Designing a minibinder against a bacterial peptidyl-prolyl isomerase

The target was a bacterial peptidyl-prolyl cis-trans isomerase, or one domain of it, an enzyme that speeds rotation about the peptide bond preceding proline. Its site was an aromatic pocket bordered by strands and loops bearing several charged residues.

Target sequence: MEETDSGLFIQVLQGGSGPPAGYGDEMGVHYTVWLPNGSKVDSSHDHDPPEPYPLILGSTSLIDGWVEGVTGMRMGERRKLVLPYDLAYGTEGRPPAIPAYSPLVFEVELADHIPAGEG

Starting binder, 73 residues: MSEEELKEFLEFKEKMLNEFGPRNTIMTLEISSLKSLKELREFVDRIERRMSRRDIFPGLAKEFRKIVKKVMN

Structure prediction before any mutation:
């Protein structure tokens, strides 16, 4: 697992194929997120219907650390991301589900990808 | 931003977070980063555009539109 300059930790769990995700690309990501103690907070696989979350790199309000964590992913790639609290819900959290000062552990999978300028 | 706009923004943001949470973590992380009513309105427009480009988000599209109508207008 490797720490970036933002304090995000990234670990590739499974490689993918095809072009890497870059700025301007349309993405659909599946995810599961836990608290550090292993309690599951949310998973896109548990939604009804199960759906990936839509993103366009460079057109999102997600913090740079999270965006950095998914940049470069290829279709089918899975990564573990560990967000320190300042890249997550900060000092306040979102009680009762997310305590104050809580880091978050994500597992993400690139499930859909349309490269910008494909043509 | 005026004091009135700030109060309106904070009320709408908190309502959005409550309606989506805790089961929409990436969505609520996006909403949490918004700093003004203008940014919130732009966010709603961006999400709706993301969902309308592809048919692979029908559940989120329905839920998002329902909650926005309930909260904002």

The binder's second helix placed Thr25, Ile26 and Leu29 in the pocket, lined by target Tyr31, Tyr53, Trp66, Tyr89 and Phe106. Its third helix and the following loop covered a neighboring surface around target Pro54, Glu26 and Asp112. All structures here were modeled, and every effect on binding is a prediction drawn from them. Each trial was compared with the reference, the best design up to that point.

Trial 1, L17D/E30V/F57S, was strongly disfavored by the calculation. In the reference, Leu17 on the first helix touched target Arg94, Glu30 on the second hydrogen-bonded to target Tyr53, Thr60 and Ser61, and loop residue Phe57 lay against target Pro52 and Pro54. The variant could not be placed reliably, so its contacts were unknown.

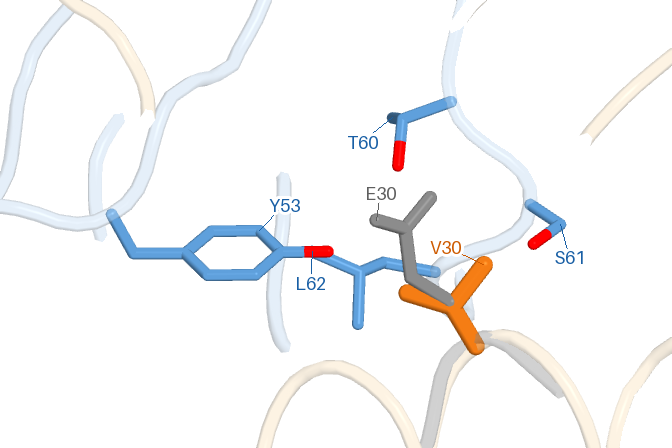
E30V, overlaid on the reference pose near target Tyr53, Thr60 and Ser61, with the old side chain gray, the new one orange and target residues blue. The close-ups each come from a single predicted structure, whose polar contacts are dashed; a bond that most other predictions lack is treated as absent in the text.

In trial 2, I47K on the third helix greatly increased predicted affinity. Isoleucine had only grazed target Tyr53, whereas lysine hydrogen-bonded to it and to the backbone of target Pro54. A longer side chain ending in a donor probably satisfied polar groups that isoleucine could not. This design became the reference.

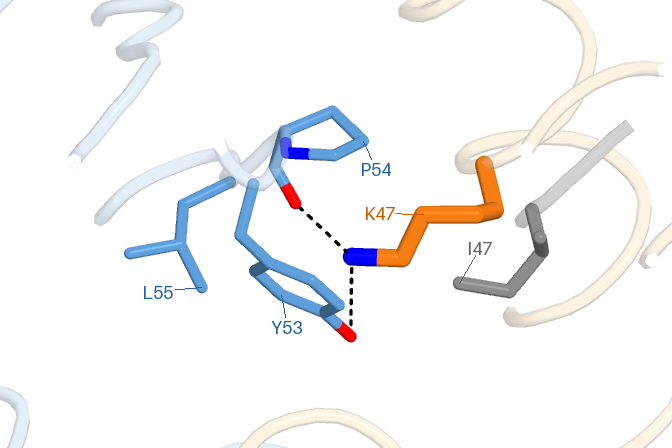
I47K beside target Tyr53, Pro54 and Leu55.

Trial 3, T25V, left predicted affinity about the same and was not kept. Valine gave up a side-chain hydrogen bond to target Asp42 and packing against target Tyr89, but its backbone still bonded to both. The hydroxyl therefore seemed dispensable.

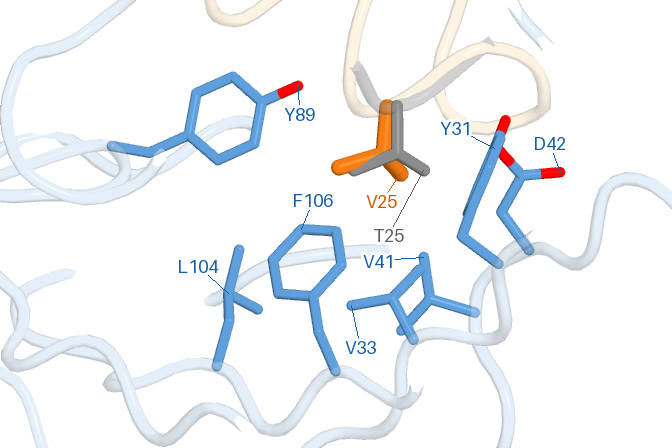
T25V among target Val33, Asp42 and Tyr89.

I26F/K47F/F57S, in trial 4, roughly matched the reference in silico and was set aside. Phe26 reached more of the pocket, adding target Val29, Leu55 and Leu62. Phe47 replaced lysine's hydrogen bonds with packing, and Ser57 traded packing on the target prolines for a bond to the Pro52 backbone. Gains and losses may have canceled.

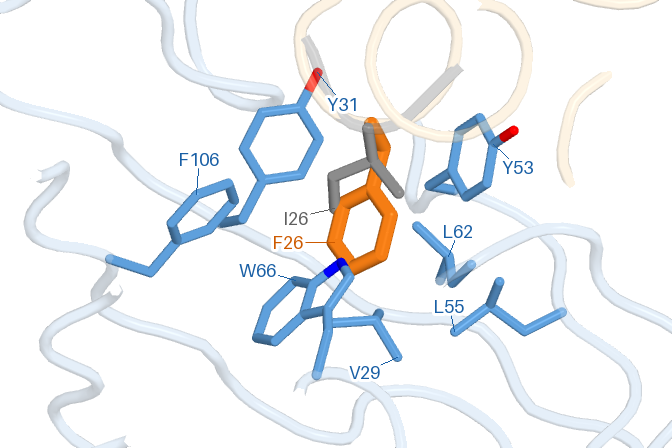
I26F among target Val29, Tyr31, Tyr53, Leu55 and Trp66.

Trial 5, I26P, was predicted to weaken binding severely. Isoleucine had contacted target Tyr31, Tyr53, Trp66 and Phe106, and the proline variant yielded no dependable complex from which to read a cause.

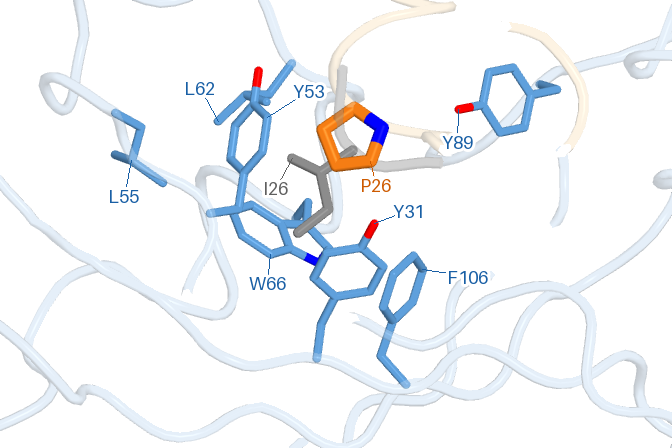
I26P near target Tyr31, Tyr53, Trp66 and Phe106.

Trial 6, T25V/I26P/R50I, outperformed the reference in silico and replaced it. Val25 kept threonine's packing partners, and Pro26 kept isoleucine's except target Phe106. On the third helix, Ile50 lost arginine's salt bridges to target Glu26 and Asp112 but still rested on target Glu26, Pro54 and Ile56. Proline often suits the start of a helix, yet it had been disfavored alone, so its effect evidently depended on the accompanying substitutions. The contacts did not reveal how.

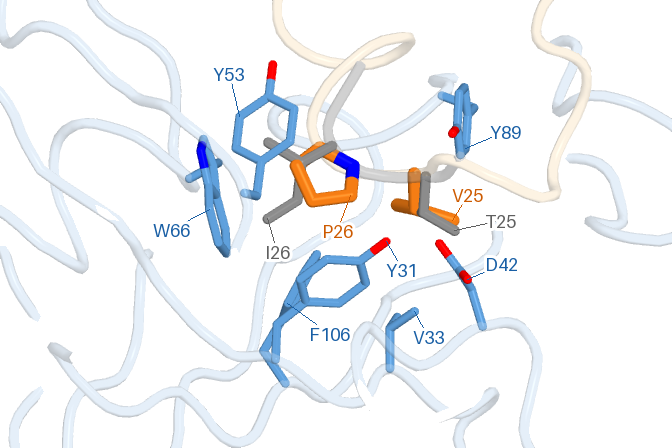
T25V and I26P with target Tyr31, Asp42, Tyr53, Trp66 and Tyr89.

The calculation favored M16L/P22T/A61R in trial 7, and all three substitutions were carried forward. In the loop before the second helix, Thr22 retained proline's contact with target Ala97 and added Ile98. Binder positions 16 and 61, on the first and fourth helices, had no persistent target contact before or after. Better loop packing may have helped, but no substitution was isolated.

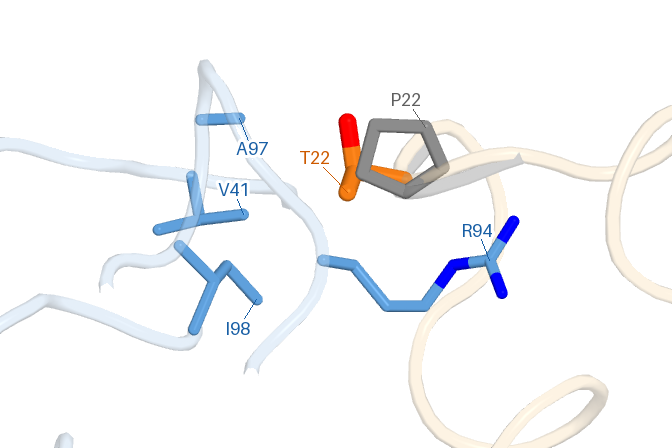
P22T near target Arg94, Ala97 and Ile98.

In trial 8, V25E/L29N/F57L sharply decreased predicted affinity. Val25 and Leu29 had both contacted target Tyr89 and Phe106, while Phe57 had covered target Gly28, Pro52 and Pro54. No reliable pose emerged, though burying a charge and an amide among aromatic rings would plausibly be costly.

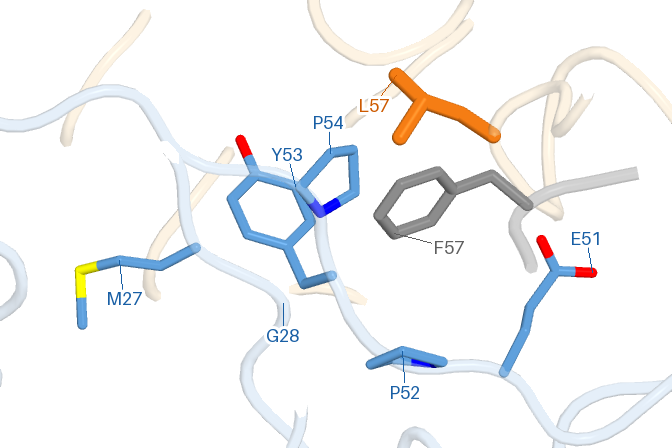
F57L, overlaid on the reference pose near target Gly28, Pro52 and Pro54.

Trial 9, L29I, underperformed in silico. Leucine had reached target Trp66, Ala88, Tyr89 and Phe106, whereas isoleucine touched only Ile63 and Tyr89. Since both side chains are hydrophobic and equal in size, shape was the likely cause.

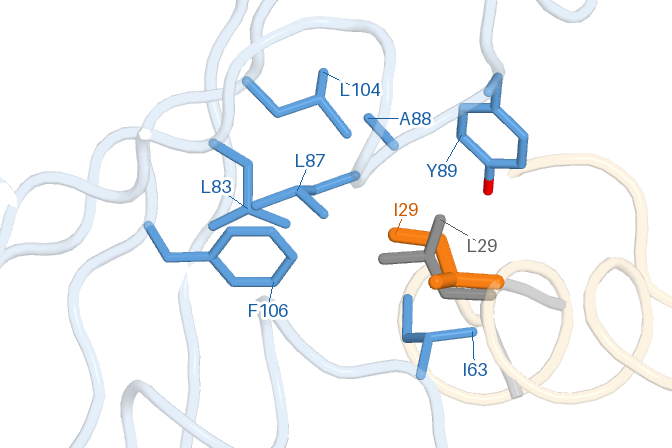
L29I among target Ile63, Ala88, Tyr89 and Phe106.

L29A/I56L/F57V was heavily disfavored by the calculation in trial 10. Ala29 lost the same pocket contacts as Ile29. In the binder loop, Leu56 added target Pro52, while Val57 lost target Gly28 and Pro54. An underfilled pocket probably contributed, although the loop substitutions may have shared the blame.

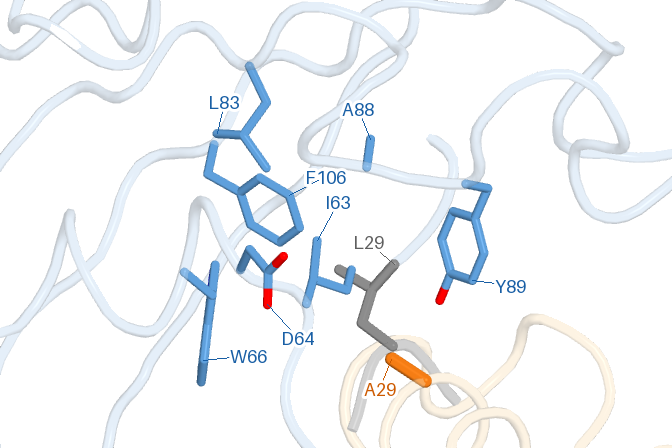
L29A with target Ile63, Trp66, Tyr89 and Phe106.

Trial 11, T22V/V25T/S32K, brought a large decrease in predicted affinity. Thr22 had touched target Ala97 and Ile98, Val25 had occupied the pocket, and Ser32 on the second helix had no lasting partner. The variant's placement was uncertain. Threonine and valine had been comparable at position 25 in an earlier background, which cast some suspicion on the other two substitutions.

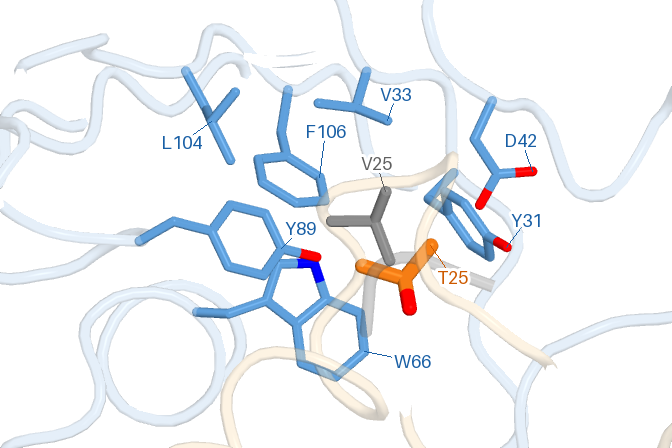
V25T, overlaid on the reference pose near target Val33, Asp42 and Tyr89.

In trial 12, L29T was predicted to weaken binding. Threonine formed hydrogen bonds to target Tyr89 and Arg94 but lost Trp66, Ala88 and Phe106. The new polar bonds apparently could not repay the loss of leucine's hydrophobic fit.

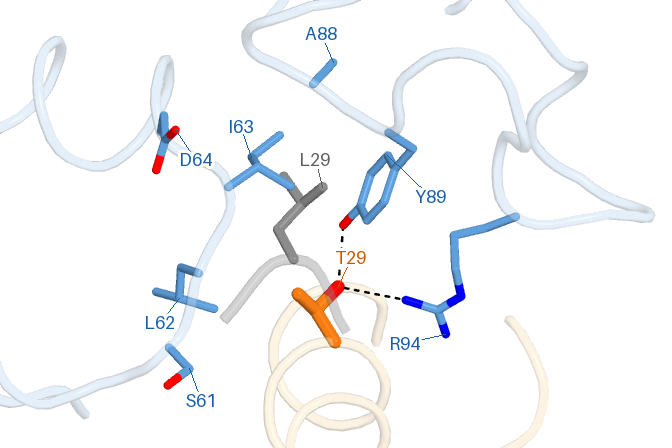
L29T beside target Leu62, Tyr89 and Arg94.

Trial 13, P26I/K47I/I50R, restored three starting residues and underperformed by a wide margin in silico. Ile26 regained target Phe106, but Ile47 lost the hydrogen bonds to target Tyr53 and Pro54, and Arg50 bonded to that proline's backbone without recovering its salt bridges. Given trial 2, removing Lys47 probably accounted for part of the decline.

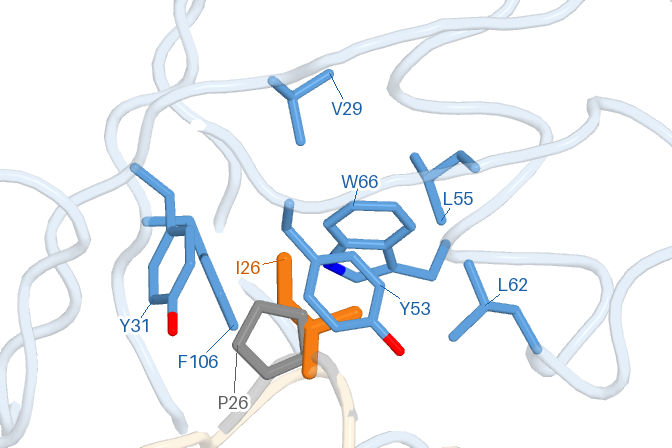
P26I among target Tyr31, Tyr53, Trp66 and Phe106.

The calculation disfavored N24H/P26L/K47Q in trial 14. Binder loop position 24 switched its contact from target Tyr53 to His47, and Leu26 added target Leu62 and Phe106. Gln47 kept the bond to the target Pro54 backbone but lost Tyr53. A looser hold on that tyrosine may have outweighed the fuller pocket.

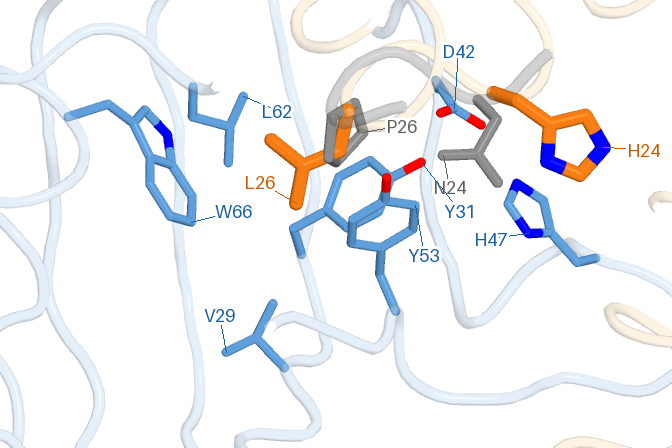
P26L and N24H with target Tyr31, His47, Tyr53 and Trp66.

Trial 15, F57Y, made little difference to predicted affinity and was not adopted. Tyrosine lost target Gly28 but still lay against Pro52 and Pro54, suggesting that either aromatic ring could cover the prolines.

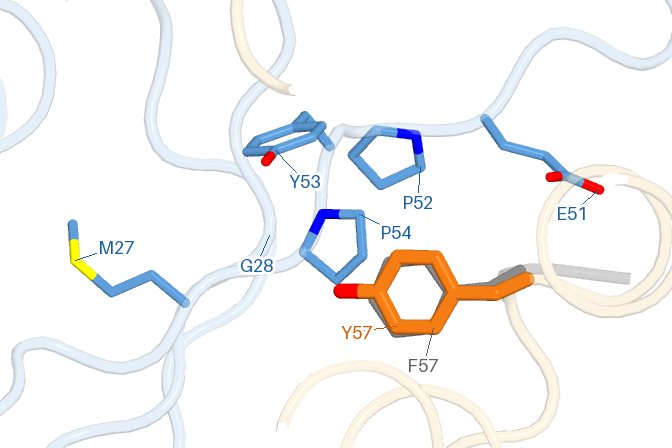
F57Y near target Gly28, Pro52 and Pro54.

With T22L/R23G/F57H in trial 16, predicted affinity decreased. Leu22 left target Ala97 and added Val41, Tyr89 and Arg94. Its loop neighbor Gly23 preserved a backbone bond to target His47, and His57 stayed on the target prolines while bonding to the Pro52 backbone. These contacts did not explain the loss, though glycine may have loosened the loop.

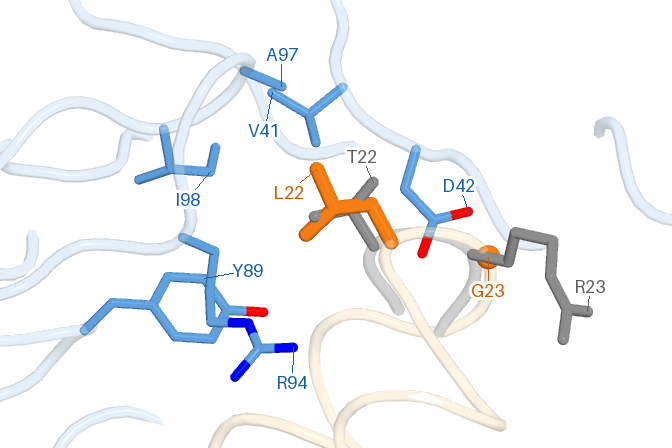
T22L and R23G near target Val41, Tyr89, Arg94 and Ile98.

Trial 17, P26Y/S33Y/P58L, was predicted to weaken binding greatly. Pro26 had sat among the target's aromatic rings, Ser33 on the second helix had no stable contact, and Pro58 on the fourth had merely brushed target Pro49 and Glu51. All three side chains grew, so crowding was possible, but there was no trustworthy pose to confirm it.

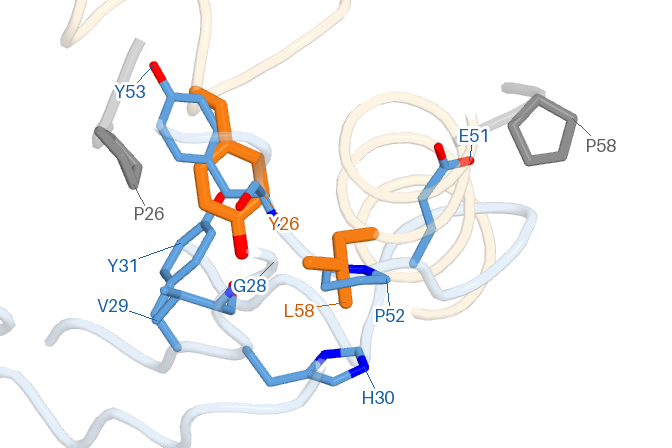
P26Y and P58L, overlaid on the reference pose near target Tyr31, Glu51 and Tyr53.

The best design was that of trial 7. It carried M16L/P22T/T25V/I26P/I47K/R50I/A61R, far outperformed the start in silico and had a confidently modeled interface.

Final sequence: MSEEELKEFLEFKEKLLNEFGTRNVPMTLEISSLKSLKELREFVDRKERIMSRRDIFPGLRKEFRKIVKKVMN

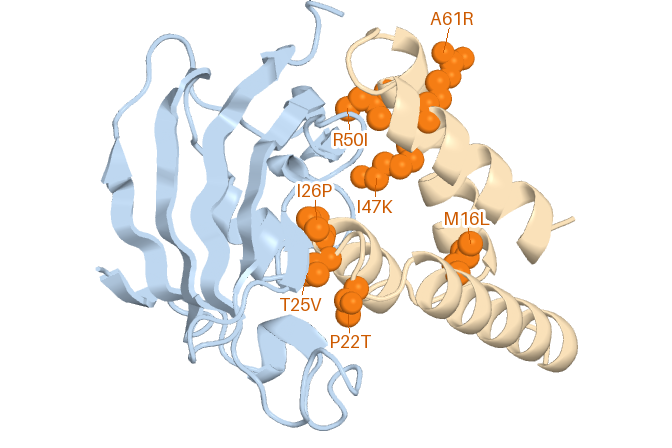
The whole final complex, with the target pale blue, the binder pale orange and side chains that differ from the start as orange spheres.

In the aromatic pocket, the predictions favored leucine at binder position 29, where even isoleucine fell short, and a compact valine or threonine at 25, with its backbone bonded to target Asp42. Position 26 depended on context: proline was favored only alongside Val25 and Ile50, and variants with more contacts there did not come out ahead.

Beside the pocket, the clearest single predicted gain came from binder Lys47, hydrogen-bonded to target Tyr53 and the Pro54 backbone. Phenylalanine or tyrosine at binder position 57 suited target Pro52 and Pro54. Binder Glu30 bonded to target Tyr53, and binder Arg53 and Arg54 paired with target Glu26 and Asp112, although none of these three was tested alone. The predictions argued against shortening Leu29 or making it polar and, less certainly because the substitutions came in groups, against placing a charge at 25 or adding several bulky residues together.